The surface that this nanobody covers is made of several strands, a short stretch of helix and the loops beside them, with aromatic side chains in the middle and charged ones around the edge. It belongs to a DUF4258 domain-containing protein from unclassified Candidatus Bathyarchaeota. All structures and outcomes described here are computed, and none has been measured in an experiment.

Target sequence: MKPVFYSKTARGHIVFYGFPIEVLEDSIGTEKWIKIKENTYKIEFLRGGAVFTVKFAEYPDYIFVISLHKTTSKKKIKELRRRLMEGRGENCG

Starting nanobody: QVQLQESGGGLVQAGGSLRLSCTTSGLTLDDYALSWFRQAPGEEREFVGAIIWIIGRTDYADSVKGRFTISRDNAKNTFYLQMNSLKTEDTAVYYCAASDEHTIYDPESYQYWGQGTQVTVSS

Predicted complex (target, then binder):
């Protein structure tokens, strides 16, 4: 995976949430990239009862993380769980 | 209040050099890409190059690679476009711009723009 650098805002969010950087970078490498605009993407994943969204830019030689956002919205959690199960071809209760 | 102000434009002979400056105020630059765009009459605004402020990395349009260099002065909240080996095709109004979206090639991703400075390259 390309080296990862962080905006000042993203660094602040990582500290505020106490989010392990190695988990964040692993998630960029394993989660499906959802395109926002040219060269910018997001990933969404579940961790500790919350949905985390990471926005980042892909440059030729590196990835630049723009922001990390956490939500505990029950609607958002339910929607993400459904999407992940449909992507695997499984039905879970 | 956010302000971007270009300076350093003017008339120069082909093969010559010119340095543009963009002074910024009201931004936490460590969240921004700072970029130069240019626009010739009757043409769309064209990406020239950018610097990712917090990491100091630059990127350039193919048409200017090897001739133009972006640098910054953190103490002055200012970044520069050094233009060397100028061609008549480089004639345009040059704008500086700032984006925290980091979609650096798309003019619509930039929230803040300067007023522009004219660069005219005569043969």
């Amino acid at each position: 995976m390309k080296p990862v650098f962080y905006s000042k805002t993203a660094r602040g969010h990582i500290v505020f949430y106490g989010f392990p950087i190695e988990v964040l970078e692993d998630s960029i490498g394993t989660e499906k990239w959802i395109k926002i605009k040219e060269n910018t993407y997001k990933i969404e994943f579940l961790r500790g009862g919350a949905v985390f969204t990471v926005k980042f830019a892909e440059y030729p030689d590196y990835i630049f993380v723009i922001s990390l956002h956490k939500t505990t919205s029950k609607k958002k959690i339910k929607e993400l769980r459904r999407r992940l199960m449909e992507g695997r071809g499984e039905n879970c209760g | 209040q956010v302000q971007l102000q270009e300076s350093g434009g003017g008339l120069v002979q082909a093969g010559g050099s010119l340095r543009l400056s963009c002074t910024t105020s009201g931004l936490t630059l460590d969240d921004y890409a700072l970029s130069w765009f240019r626009q010739a009459p009757g043409e769309e605004r064209e990406f020239v190059g950018a610097i990712i402020w917090i990491i100091g990395r630059t990127d350039y349009a193919d048409s200017v690679k090897g001739r133009f260099t972006i640098s910054r002065d953190n103490a002055k909240n200012t970044f520069y476009l050094q233009m060397n080996s100028l061609k008549t095709e480089d004639t345009a109004v040059y704008y500086c711009a700032a984006s925290d979206e980091h979609t650096i090639y798309d003019p619509e991703s930039y929230q803040y723009w300067g007023q522009g400075t004219q660069v005219t390259v005569s043969s």

Numbering is sequential along each chain and follows no antibody scheme. At the start, the binder's CDR1 meets target Lys8 and Thr9, its CDR2 lies mainly over target Phe5, Tyr59, Tyr62 and Phe64, and its CDR3 reaches from target Lys37 to Ile66. Substitutions are always in the binder. Each variant is built on the running best, initially the starting nanobody, and compared with it.

Q: What happens with Asp30Asn + Glu101His + His102Tyr?

A: The variant is predicted to bind far worse, and no reliable bound structure emerges. Binder Asp30 lay against target Lys8 and Glu101 formed a salt bridge with target Lys37, while His102 touched target Phe64 and Ile66. Removing acids beside lysines is a plausible cause, but the substitutions cannot be judged separately.

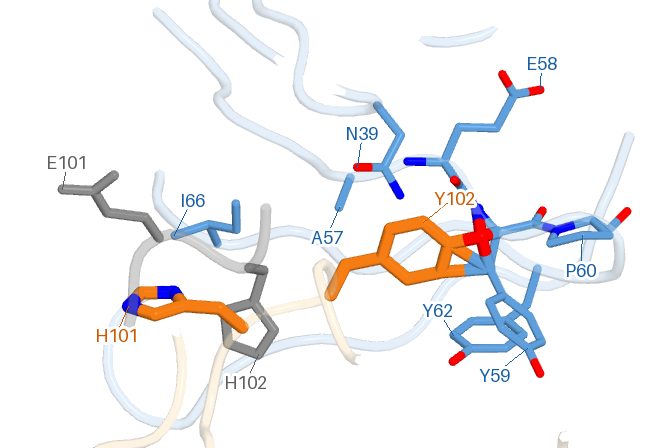
His102Tyr and Glu101His are shown with target Asn39, Tyr59 and Ile66, with old side chains gray, new ones orange and target residues blue, as in every close-up. In every panel, a dashed line is a polar contact in that particular model; the text counts only contacts that most of the models share.

Q: What does Arg57Ser do in CDR2?

A: The modelled interaction gets weaker. The long arginine rested against target Phe5 and Tyr62, whereas serine hydrogen-bonds to Tyr62 but no longer reaches Phe5. Binder Thr103 also trades target Glu38 for Thr40. The new hydrogen bond probably does not make up for the lost coverage of the rings.

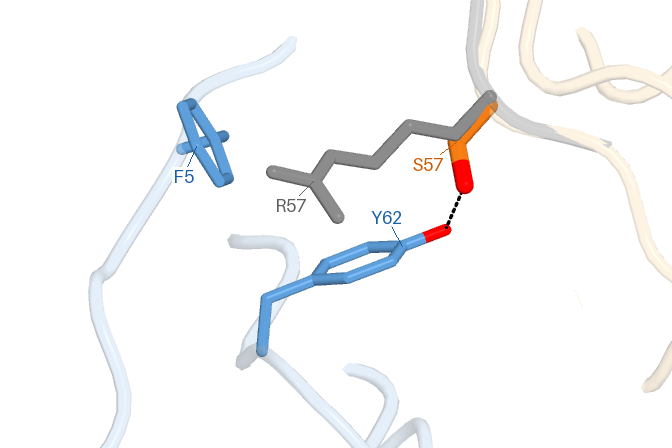
Arg57Ser is shown with target Phe5 and Tyr62.

Q: How does Arg57Phe + Ile104Trp + Tyr105Trp fare?

A: It is expected to reduce affinity sharply. The old side chains touched target Phe5 and Tyr62, Tyr59, and Glu38, respectively. The new rings may be too bulky together, though without a trustworthy model of the complex this is a guess.

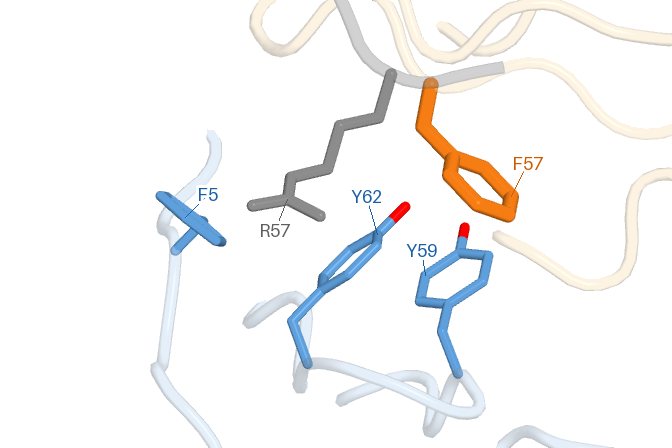
Arg57Phe is shown with target Phe5, Tyr59 and Tyr62.

Q: What comes of His102Phe + Thr103Gly + Gln111Asp?

A: Predicted binding is much worse, and the binder finds no dependable placement. Glycine removes the side chain that met target Lys37 and Glu38, and may also loosen CDR3. Binder Gln111 had no lasting contact with the target, so any effect there is likely indirect.

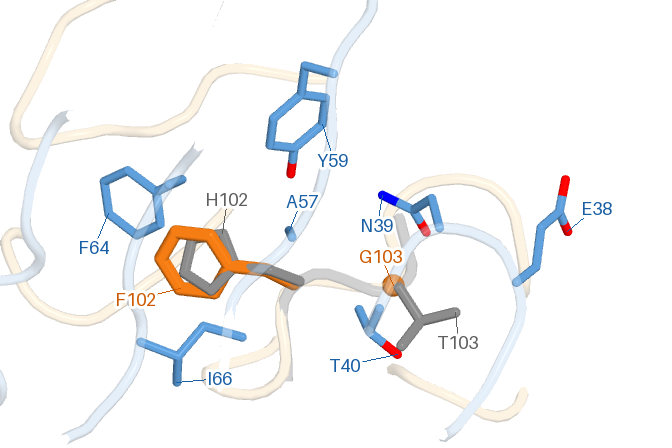
His102Phe and Thr103Gly, laid onto the earlier design's pose, are shown with target Glu38, Asn39, Tyr59 and Phe64.

Q: And His102Phe alone?

A: Expected affinity is essentially unchanged. Like histidine, phenylalanine lies against target Phe64 and Ile66, and its backbone hydrogen-bonds to target Asn39 and Tyr59. Elsewhere, binder Thr103 gains target Thr40, while CDR1 loses its Asp30 contact and its hydrogen bonds to the target backbone. The previous loss therefore seems to require Thr103Gly, Gln111Asp or both.

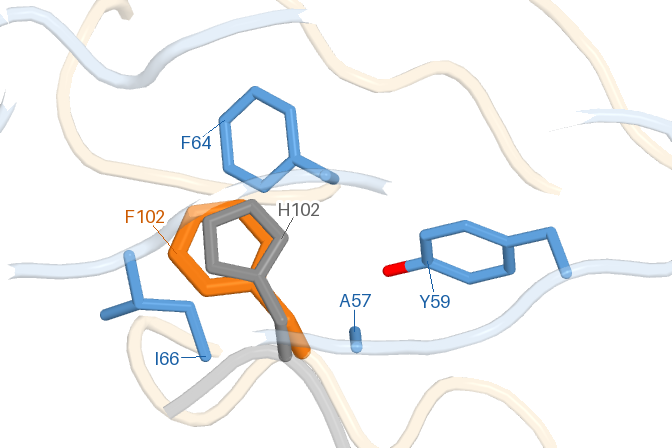
His102Phe is shown with target Ala57, Tyr59, Phe64 and Ile66.

Q: What is the effect of Asp100Trp in CDR3?

A: The variant is predicted to bind about as well as the running best. Aspartate only grazes target Ile66, and the much larger tryptophan does no more, so the added bulk apparently finds nothing to hold. The starting nanobody remains the running best.

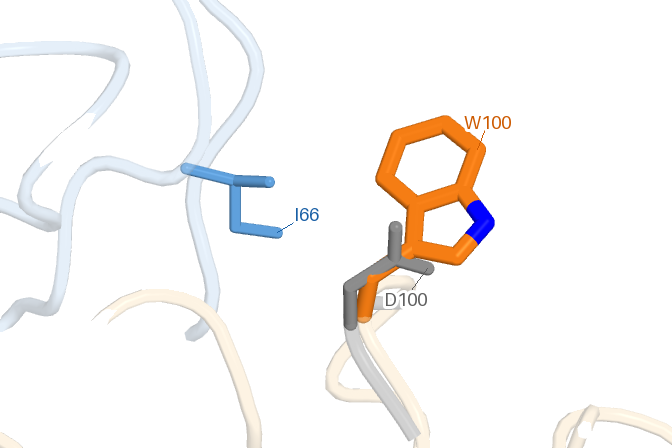
Asp100Trp is shown with target Ile66.

Q: What about Thr103Ile + Tyr105Trp + Asp106His?

A: This is predicted to improve binding, and it becomes the running best. Binder Ile103 keeps target Lys37 and Glu38 and adds Thr40. Trp105 lies against target Asn39 and Tyr59, where tyrosine touched Glu38. His106 hydrogen-bonds to target Glu38, which aspartate did not engage. Wider coverage and the removal of an acid near a glutamate may both help, but the credit is shared.

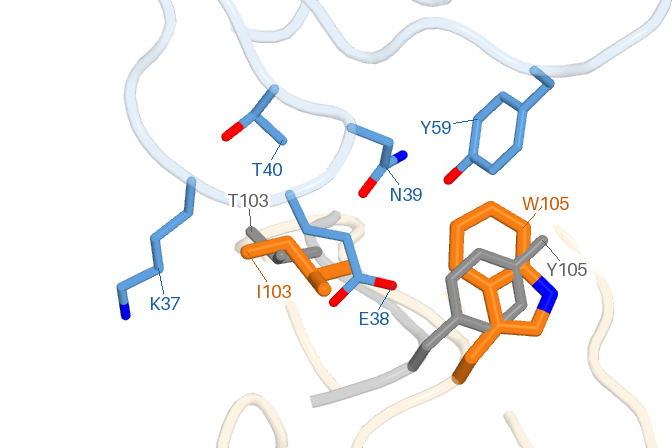
Thr103Ile and Tyr105Trp are shown with target Lys37, Glu38, Asn39, Thr40 and Tyr59.

Q: How does Ile52Leu + Ile55Val + His106Tyr compare?

A: The modelled interaction gets far weaker, with no credible bound arrangement. Binder Ile52 touched target Tyr59 and Phe64, Ile55 touched target Phe5, Tyr62 and Phe64, and His106 bonded to target Glu38. The shorter valine might leave a gap among the rings, but it is not tested alone.

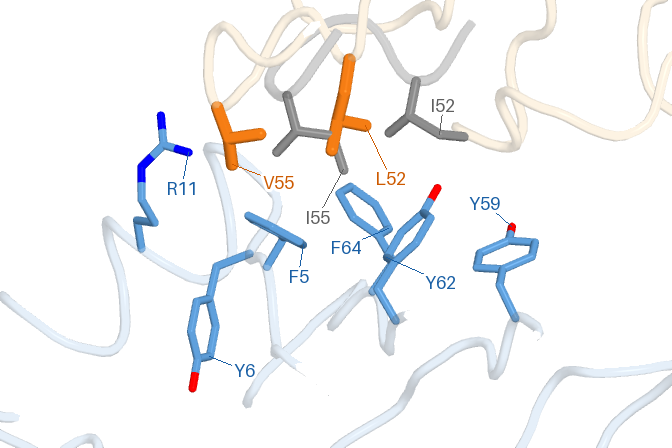
Ile55Val and Ile52Leu are shown with target Phe5, Tyr59, Tyr62 and Phe64.

Q: What does His106Tyr do by itself?

A: It is expected to enhance affinity, so Tyr106 joins the running best. Tyrosine gives up the hydrogen bond to target Glu38 but still lies against that residue. Its larger ring may simply fit better there. The previous loss now points to the CDR2 substitutions, singly or together.

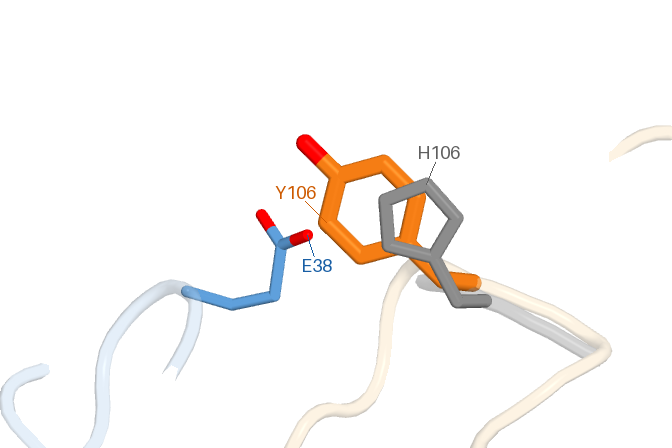
His106Tyr is shown with target Glu38.

Q: What follows from Ile52Leu + His102Tyr + Tyr106His?

A: The variant is predicted to bind worse. Binder Leu52 adds target Tyr62 to its contacts, Tyr102 keeps those of histidine, and His106 regains the hydrogen bond to target Glu38. Binder Asp31 loses its hydrogen bonds to target Lys8 and Thr9. Undoing the previous gain at position 106 could account for the decline.

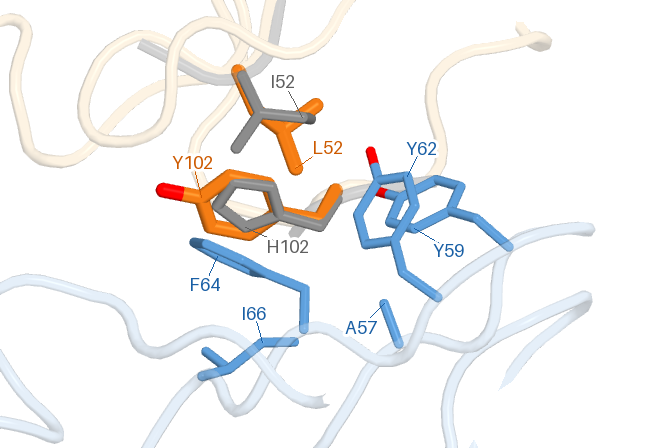
His102Tyr and Ile52Leu are shown with target Tyr59, Tyr62, Phe64 and Ile66.

Q: What happens with Asp31Leu + Ile55Leu + Ile103Arg?

A: A large drop in affinity is expected, and the complex cannot be modelled with confidence. Leucine cannot make the side-chain hydrogen bonds of binder Asp31, and Leu55 presents a different shape to the target's rings. Arg103 puts a positive charge where isoleucine touched target Lys37. Any of these could contribute.

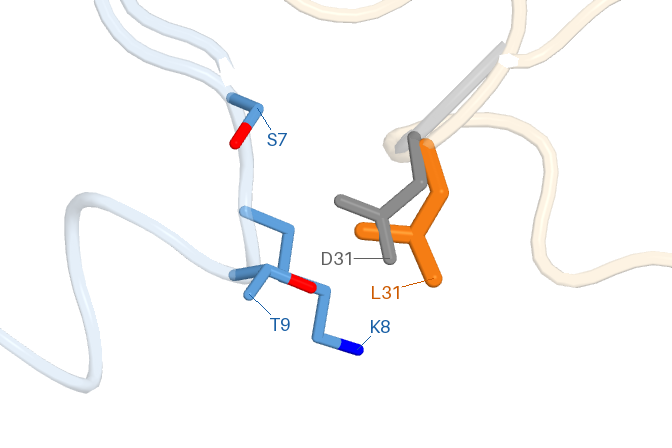
Asp31Leu, laid onto the earlier design's pose, is shown with target Ser7, Lys8 and Thr9.

Q: How does Thr28Arg + Asp31Tyr + Ile54Glu turn out?

A: It is predicted to impair binding severely, leaving the binder's placement uncertain. Thr28 only brushed target Lys8, Asp31 bonded to target Lys8 and Thr9, and Ile54 lay among target Ser7, Lys8, Arg11 and Phe64. Glutamate might seem suited to these basic neighbours, but it replaces a hydrophobic contact, and its own effect cannot be separated from the CDR1 changes.

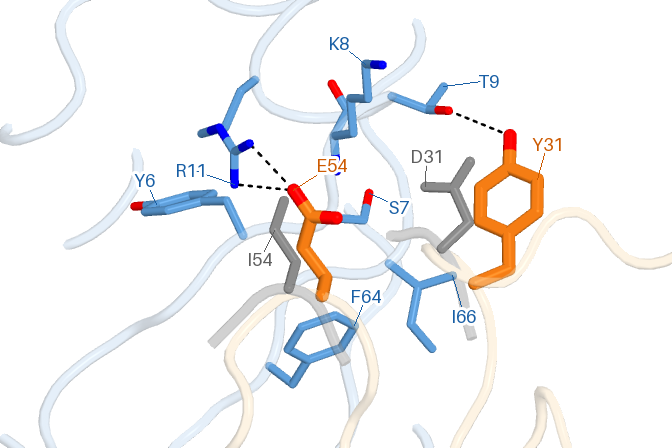
Ile54Glu and Asp31Tyr are shown with target Ser7, Lys8, Thr9, Arg11 and Phe64.

Q: What is the result of Asp31Asn + Arg57Lys + Ile104Lys?

A: Modelled binding weakens greatly, and no convincing complex forms. Lys57 preserves the charge of arginine, but Lys104 brings a charge to where isoleucine touched target Tyr59, and Asn31 removes one beside target Lys8. These last two look like the more disruptive changes.

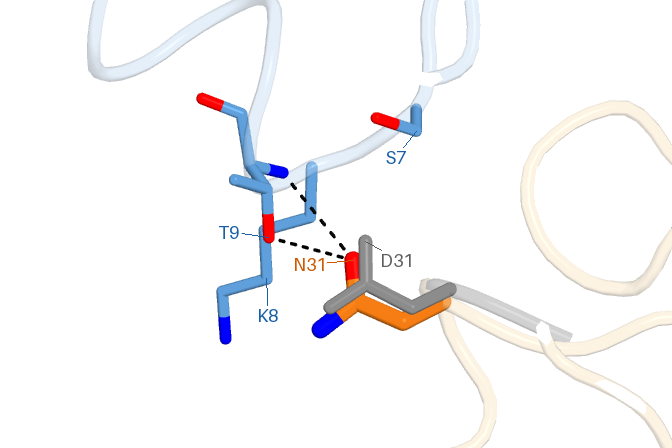
Asp31Asn is shown with target Ser7, Lys8 and Thr9.

Q: What does Asp31Asn do on its own?

A: The variant is predicted to bind far worse. Asparagine keeps the hydrogen bonds to target Thr9 and loses the one to the backbone of target Lys8. That alone hardly explains so large an effect, since His102Phe lost the same bond without a penalty. The negative charge, near target Lys8 at the start of a helix, may be what matters.

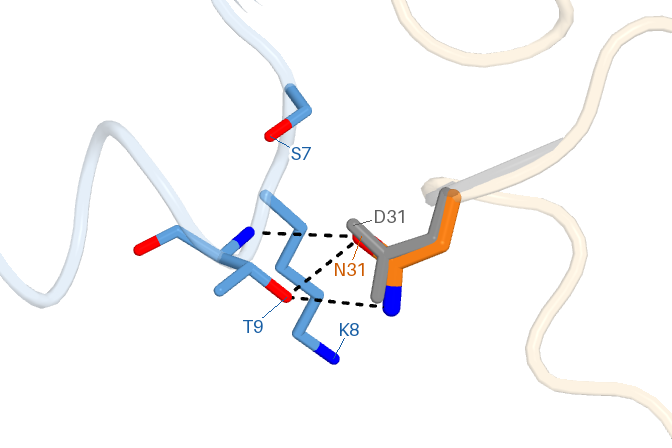
Asp31Asn is shown with target Ser7, Lys8 and Thr9.

Q: How does Asp31Tyr + Ile54Val + Arg57Ile fare?

A: Expected affinity falls steeply, with no reliable structure to inspect. The acid at binder position 31 is gone again, which may be enough. The shorter side chains could also reduce contact with target Arg11 and Phe64 at position 54, and with target Phe5 and Tyr62 at position 57.

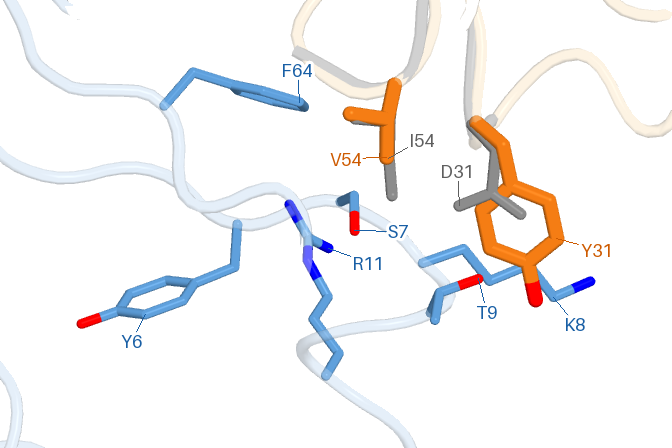
Ile54Val and Asp31Tyr, laid onto the earlier design's pose, are shown with target Lys8, Thr9, Arg11 and Phe64.

Q: What about Thr28Ser + Asp30His + Asp100Thr + Tyr106Trp?

A: The modelled interaction gets much weaker. Binder Ser28 loses a faint contact with target Lys8, but His30 still touches Lys8, Thr100 still skims target Ile66, and Trp106 still meets target Glu38. These contacts do not explain the loss, though removing the acid beside Lys8 is one possibility.

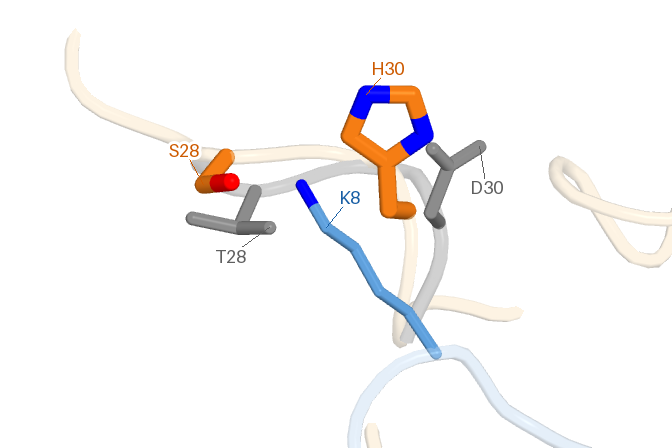
Asp30His and Thr28Ser are shown with target Lys8.

Q: What comes of Asp30Asn + Ile55Val + Arg57Ile + Tyr106Arg?

A: Binding is predicted to suffer badly, and the model settles on no clear arrangement. The variant removes the acid beside target Lys8 and shortens the side chains over target Phe5 and Tyr62. Arg106 could in principle pair with target Glu38, but any such benefit is hidden.

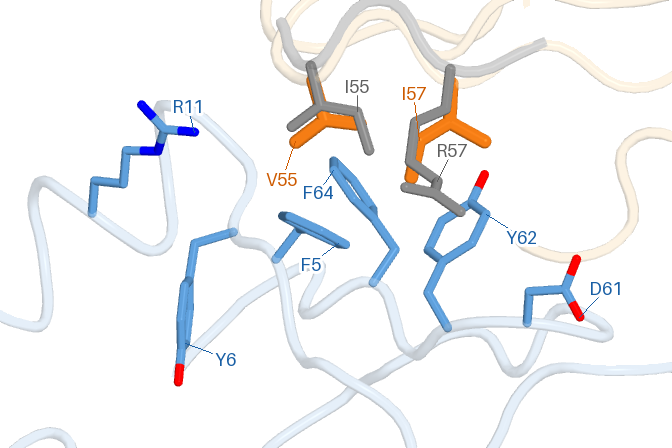
Ile55Val and Arg57Ile, laid onto the earlier design's pose, are shown with target Phe5, Tyr62 and Phe64.

Q: What happens with Ile52Leu + Ile54Tyr + Arg57Lys + His102Tyr?

A: This is expected to enhance affinity and becomes the running best. Binder Leu52 adds target Tyr62, while Tyr54 keeps target Ser7, Lys8 and Arg11 but leaves Phe64. Lys57 and Tyr102 preserve their predecessors' contacts. Binder Asp31 loses its hydrogen bonds, and Asp30 gains a salt bridge with target Lys8. Leu52 and Tyr102 also appeared in variants predicted to bind worse, so context seems to matter, and no single substitution can be credited.

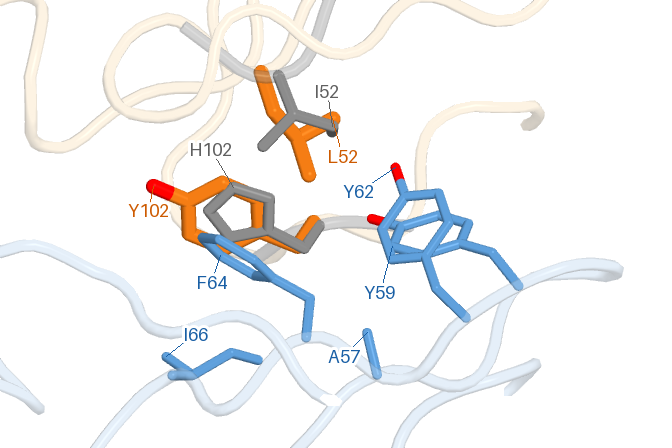
His102Tyr and Ile52Leu are shown with target Tyr59, Tyr62, Phe64 and Ile66.

That variant is the best overall. It differs from the start by Ile52Leu + Ile54Tyr + Arg57Lys + His102Tyr + Thr103Ile + Tyr105Trp + Asp106Tyr and is predicted to bind far better, with a confidently modelled interface.

Final nanobody: QVQLQESGGGLVQAGGSLRLSCTTSGLTLDDYALSWFRQAPGEEREFVGAILWYIGKTDYADSVKGRFTISRDNAKNTFYLQMNSLKTEDTAVYYCAASDEYIIWYPESYQYWGQGTQVTVSS

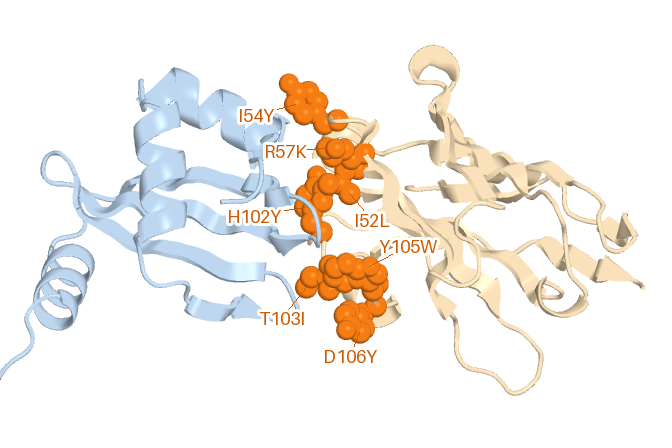
The whole final complex is shown with the target pale blue, the binder pale orange and the side chains that differ from the start as orange spheres.

Q: What does this target want from a binder?

A: The predictions favor a hydrophobic centre with acids at its edges. Binder Leu52, Ile55 and Ile104 together cover target Phe5, Tyr59, Tyr62 and Phe64. Position 57 seems to need a long side chain, arginine or lysine, that reaches both Phe5 and Tyr62. Position 102 accommodates a ring over target Phe64 and Ile66 while its backbone bonds to target Asn39 and Tyr59. Binder Ile103, Trp105 and Tyr106 cover the stretch from target Lys37 to Thr40, with tyrosine preferred to histidine at 106, and binder Tyr54 lies against target Ser7, Lys8 and Arg11.

At the edges, the predictions favor keeping binder Asp30 and Glu101 opposite target Lys8 and Lys37, although neither is tested alone. Asp31 has direct support from a single substitution, even though its hydrogen bonds are absent from the final model. The clearest things to avoid are neutralizing Asp31 and shortening position 57 to serine. Replacing Ile55 or Ile104 also looks risky, but only on the evidence of combined substitutions, and tryptophan at position 100 brings no predicted gain.